Engineer: The target is a bacterial DUF5615 domain-containing protein, or possibly one domain of it. What site does our 68-residue minibinder occupy?

Target sequence: MKLLLDENLSRRIIPQILDAYPDSSQIALLGMDSANDRQVWAYAQQNGYMLVTQDSDFNEMSVLYGHPPKVIWLKCGNQPKQMMRAIPP

Starting binder: MHFSKRELKRIFKKQEKILLKGEATVSAEPGYINIIKTENGVYIVEYRGDESLMIKLIKFVARVAEKQ

Analyst: It sits along a strand edge and the surface beside it. The binder's third strand pairs with the target backbone from V71 to G77, while its second helix covers target residues including L3, I13, Y21 and L74. All the structures and binding effects we discuss are computed predictions rather than measurements.

Engineer: With the starting design as the parent, what do Y43→I, V45→Q and E66→S do?

Analyst: The predicted effect is negative. The pose shifts, and binder strand positions 43 and 45 lose their backbone hydrogen bonds to target V71, W73 and K75. Polar glutamine also gives up valine's contact with target L74, suggesting a poor match for that hydrophobic spot. Binder S66 still touches target M1.

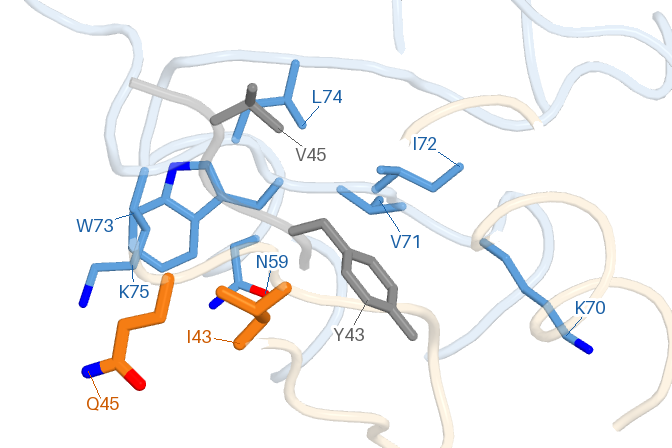
Y43→I and V45→Q are shown near target V71, W73, L74 and K75, with old side chains gray, new ones orange and target residues blue. The close-ups each come from a single predicted structure, whose polar contacts are dashed; a bond that most other predictions lack is treated as absent in the text.

Engineer: What about Y47→K, K59→V and E66→W?

Analyst: That variant comes out behind in the prediction. Binder K47 loses tyrosine's packing and its backbone bonds to target K75 and G77. On the helix, V59 cannot keep lysine's salt bridge to target D19, while W66 stays against target M1. Either loss could matter.

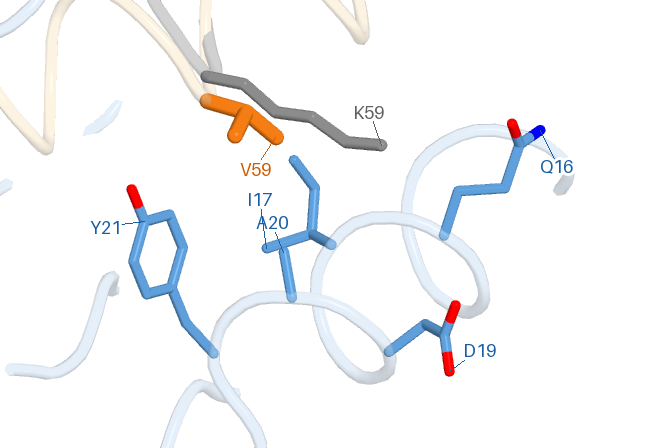
K59→V is shown beside target Q16, D19, A20 and Y21.

Engineer: And V26→F, E46→D and V64→I?

Analyst: The predicted effect is neutral, and the parent stays. Binder positions 26 and 64 make no lasting target contact. The shorter aspartate on the strand loses the salt bridge to target K75, so that charge pair may be dispensable.

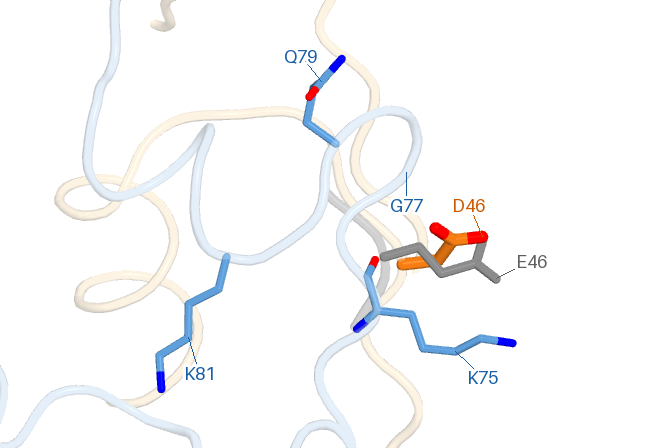
E46→D is shown near target K75 and G77.

Engineer: How do N34→E, E51→K and I55→V fare?

Analyst: They come out about level in the prediction and are not kept. Reversing the charge at helix position 51 removes the salt bridge to target R12, and the smaller V55 touches target Q16 but no longer I13. Binder position 34 is off the interface. These lost contacts appear to cost little.

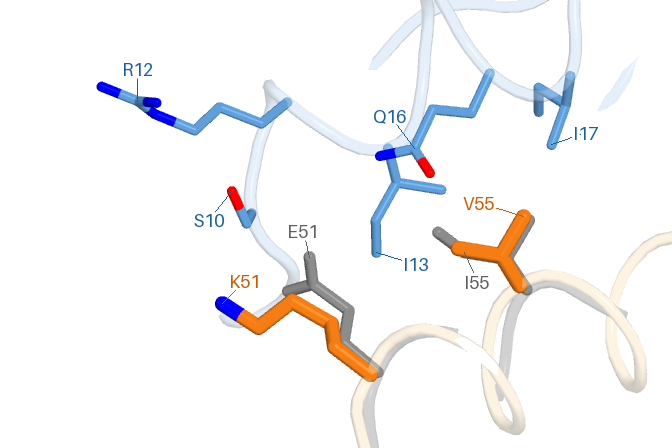
I55→V and E51→K appear with target S10, R12, I13 and Q16.

Engineer: What happens with N40→T, Y43→I and A65→Q?

Analyst: The predicted effect is positive, and this variant becomes the parent. Near the helix end, Q65 keeps alanine's contacts, adds packing against target K70 and hydrogen bonds to the backbone of target V71. Binder I43 preserves the strand pairing, while loop residue T40 lets go of target S62. Glutamine's longer polar reach is a plausible cause, though it is not isolated.

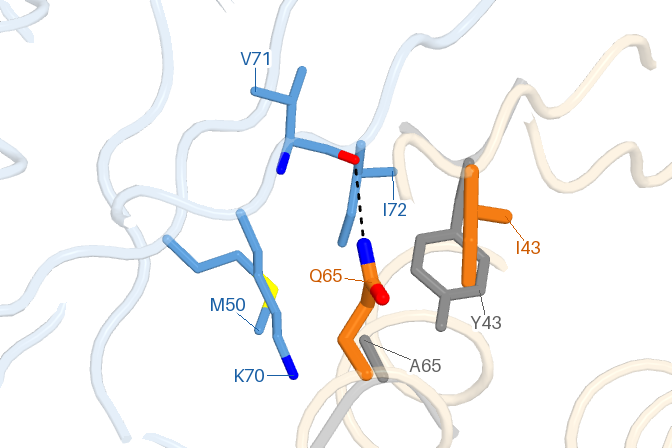
A65→Q and Y43→I are shown with target M50, K70 and V71.

Engineer: What do P30→Y, G31→W and A62→Y give?

Analyst: They come out behind the new parent in the prediction. In the binder loop, W31 reaches target Q82 and I87, while Y30 stays clear. Helix residue Y62 adds contact with target M1, but binder K59 loses its hold on target Q16, I17 and D19. The larger ring may disturb how the helix sits.

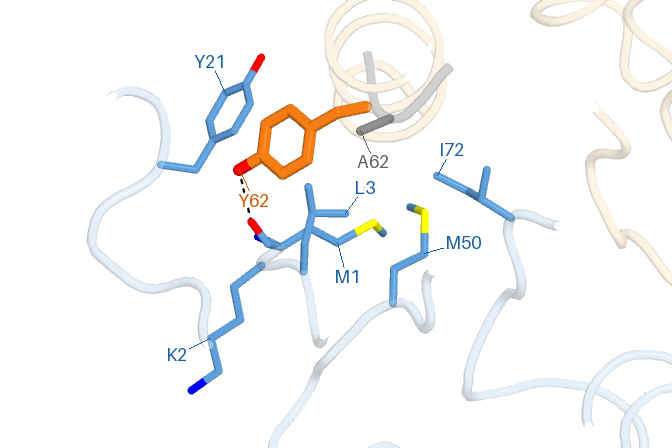
A62→Y is shown among target M1, L3 and Y21.

Engineer: How about I43→V, I55→K and V61→M?

Analyst: The predicted effect is strongly negative. Binder V43 keeps the strand pairing, M61 still rests on target I72, and K55 trades packing on target I13 for a hydrogen bond to Q16. A charge beside that hydrophobic surface may be costly, but the contacts do not explain so large a drop.

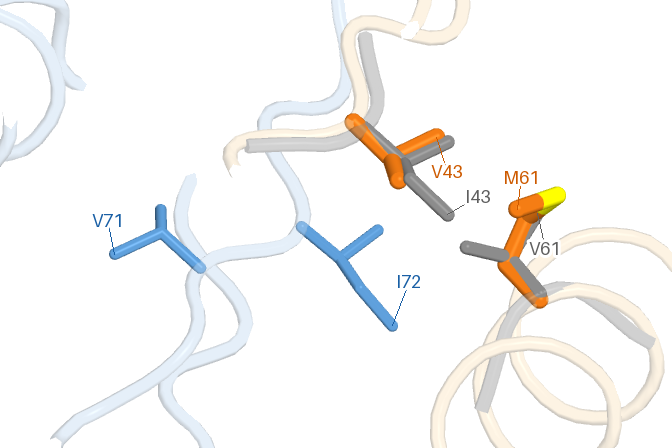
I43→V and V61→M appear beside target V71 and I72.

Engineer: And Y32→E, R48→W and I55→L?

Analyst: This set falls behind in the prediction. Binder W48 gains packing on target G77 and N78, L55 shifts from target I13 to I17, and E32 has no stable contact. Binder K59 loses its salt bridge to target D19, which may offset the added packing.

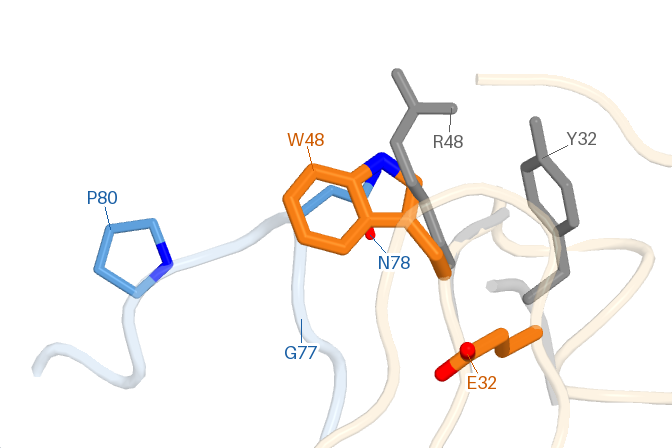
R48→W and Y32→E are shown with target G77, N78 and P80.

Engineer: What follows from V45→T, E51→M and R63→A?

Analyst: A negative predicted effect. Threonine resembles valine in shape and keeps the backbone bonds, but loses the packing on target L74, perhaps because its hydroxyl suits leucine poorly. Binder M51 still touches target I13, and A63 retains the backbone bond to target Y21.

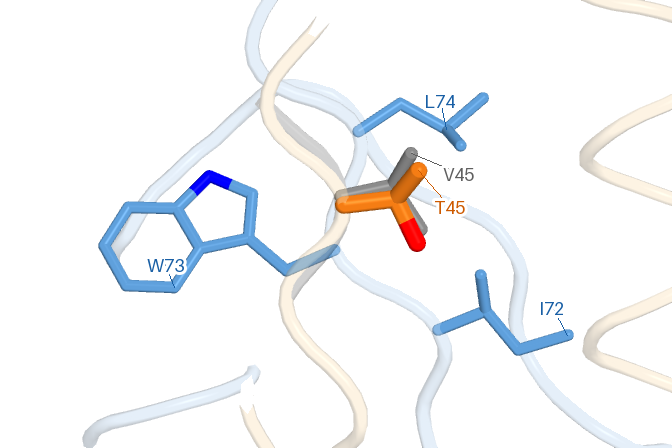
V45→T is shown next to target I72, W73 and L74.

Engineer: What about I43→R, M54→G and K59→L?

Analyst: The variant comes out behind in the prediction. Glycine removes the methionine that covered target L9, I13 and L74, and may also loosen the helix. Binder L59 touches target I17 and Y21 but cannot pair with D19. Binder R43 keeps its backbone bonds.

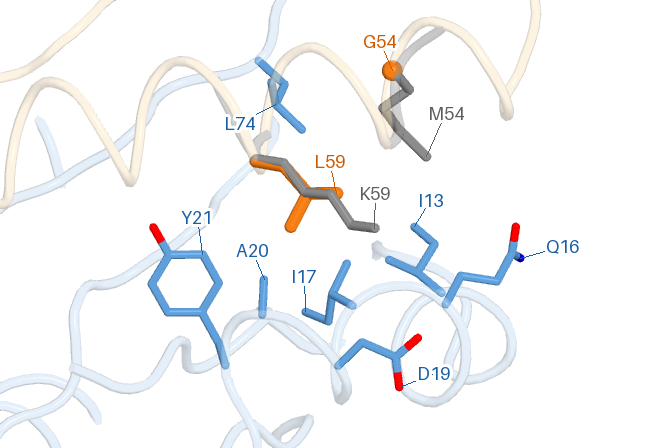
K59→L and M54→G appear with target I13, I17, D19, Y21 and L74.

Engineer: How do P30→M, T40→Q and V45→W do?

Analyst: They land far behind in the prediction. Binder W45 contacts target I72 and L74, but nearby binder Y47 loses its backbone bonds to target K75 and G77. The bulky indole probably pries that end of the strand away. Contacts at the two changed loop positions stay as they were.

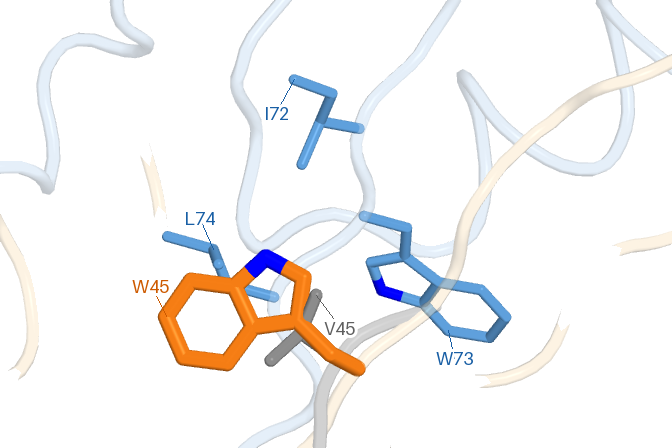
V45→W is shown against target I72, W73 and L74.

Engineer: And G31→V, Y47→W and K59→L?

Analyst: Here the predicted effect is negative. Binder W47 lies against target L74, C76 and G77 without tyrosine's backbone bonds, and L59 again lacks the salt bridge to target D19. Binder V31 stays off the target. Hydrophobic contact seems a poor substitute for those polar links.

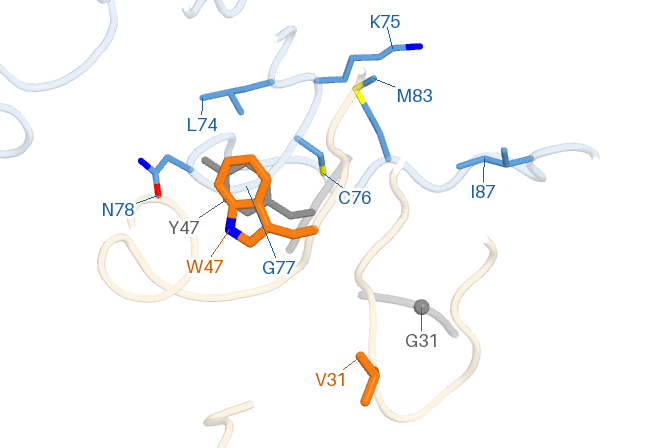
Y47→W and G31→V are shown with target L74, K75, C76 and G77.

Engineer: What do T40→H, R48→V and Q65→A do?

Analyst: They come out behind in the prediction. Binder H40 adds hydrogen bonds to target N59 and S62, and V48 touches target N78. Alanine, however, gives up glutamine's packing on target K70 and its bond to V71, which supports a role for binder Q65.

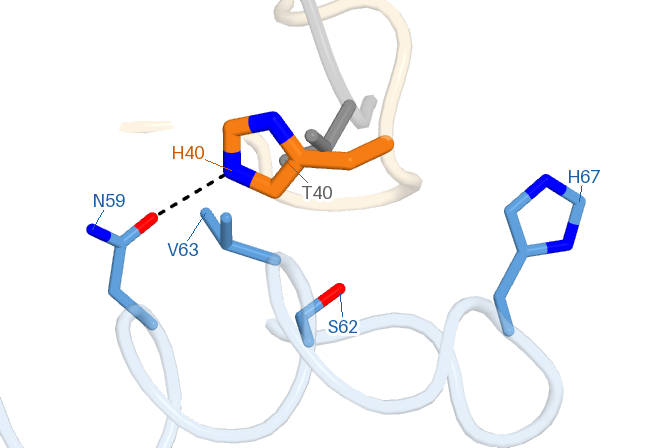
T40→H is shown near target N59, S62 and V63.

Engineer: How about E7→Q, T40→H and V42→T?

Analyst: This variant comes out ahead in the prediction and becomes the parent. On the strand, T42 keeps valine's packing and adds hydrogen bonds to target N59 and S62. Binder H40 also bonds to S62, binder G41 regains its backbone bond to target V71, and binder Q7 is off the interface. A hydroxyl seems to suit this polar patch, though the credit may be shared.

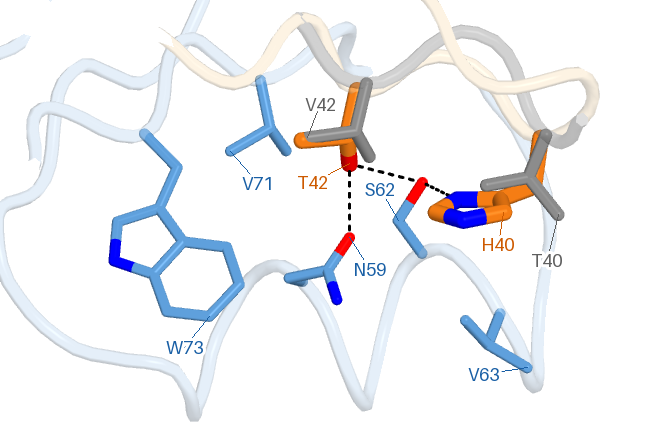
V42→T and T40→H appear with target N59, S62, V63 and V71.

Engineer: What happens with I18→E, N34→R and I43→Y?

Analyst: Against the new parent, the predicted effect is negative. Binder Y43 keeps the pairing and adds contact with target M50, but backbone bonds to target S62 and Y21 disappear elsewhere. The other two changes lie off the interface and might affect the binder's fold, so the cause is unclear.

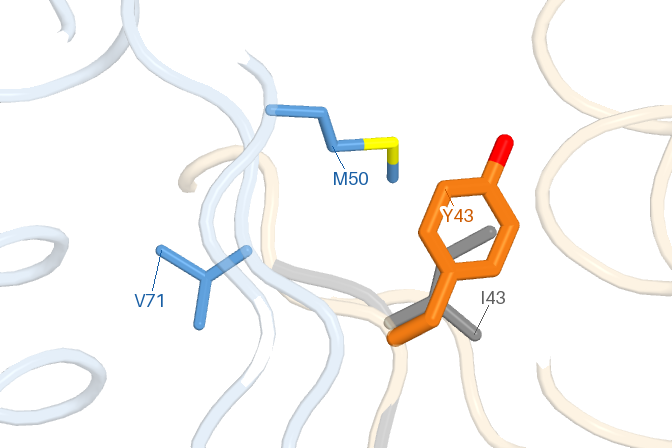
I43→Y is shown beside target M50 and V71.

Engineer: And I44→M, Q65→E and E66→R?

Analyst: These come out far behind in the prediction. Binder E65 forms a salt bridge with target K70 but loses glutamine's packing and hydrogen bonds, and R66 loses contact with target Y21. Binder M44 still lies on target W73 and K75. The new charge pair apparently cannot replace the fit at the helix end.

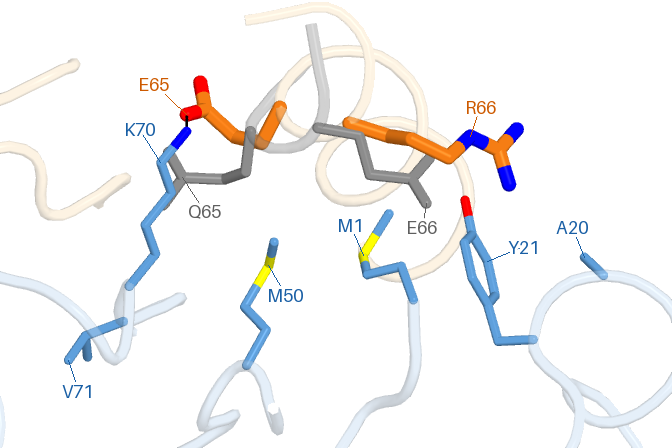
Q65→E and E66→R are shown with target M1, Y21, M50, K70 and V71.

Engineer: What do I44→V, V45→A and M54→V give?

Analyst: A strongly negative predicted effect. Binder V44 keeps its contacts, but A45 no longer reaches target L74, and V54 only grazes target I13 and L74. Shrinking side chains on both strand and helix probably leaves the hydrophobic center underfilled.

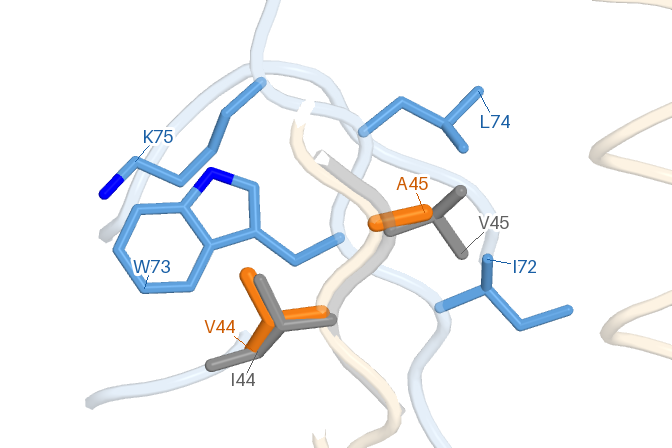
V45→A and I44→V appear beside target W73, L74 and K75.

Engineer: How do V45→Q, I55→N and Q65→V fare?

Analyst: They fall far behind in the prediction. No reliable bound arrangement emerges, so new contacts cannot be described. Plausibly, the amides suit target L74 and I13 poorly, while valine cannot supply glutamine's side-chain bond to target V71.

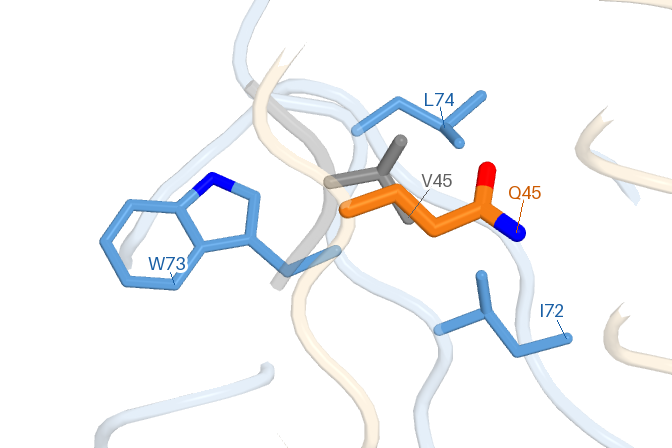
V45→Q is shown with target I72, W73 and L74.

Engineer: Which design is best overall?

Analyst: The current parent, which carries E7→Q, N40→H, V42→T, Y43→I and A65→Q relative to the start. It comes out ahead of the starting design in the prediction, and its interface is modelled with confidence.

Final binder: MHFSKRQLKRIFKKQEKILLKGEATVSAEPGYINIIKTEHGTIIVEYRGDESLMIKLIKFVARVQEKQ

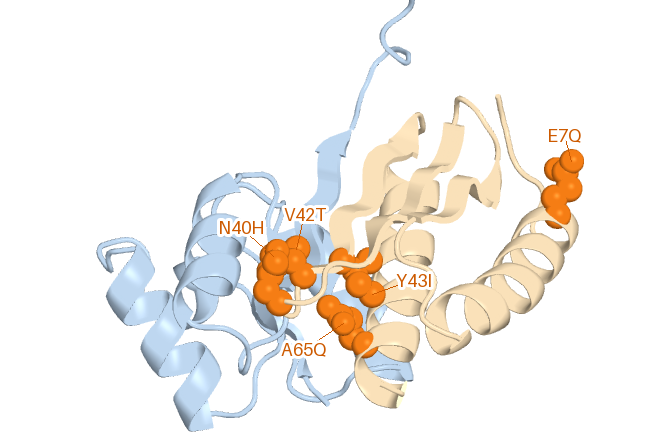
The whole final complex is shown with the target pale blue, the binder pale orange and side chains that differ from the start as orange spheres.

Engineer: So what does this target want from a binder?

Analyst: Because the changes come in groups, individual roles are inferred. The predictions favor an intact backbone pairing from binder positions 41 to 47 along target V71 to G77. Valine fits at 45, against target L74, and tyrosine at 47 preserves the end of that pairing. On the binder helix, they favor hydrophobic cover from M54, I58 and V61, isoleucine or valine at 55, a small residue at 62, and lysine at 59 facing target D19.

At the edges, they favor side chains that both pack and hydrogen bond: binder H40 and T42 by target N59 and S62, and binder Q65 by target K70 and V71. They disfavor polar, smaller or much bulkier residues at 45, trimming 54, hydrophobic replacements at 59, and extra contact gained at the expense of the strand pairing.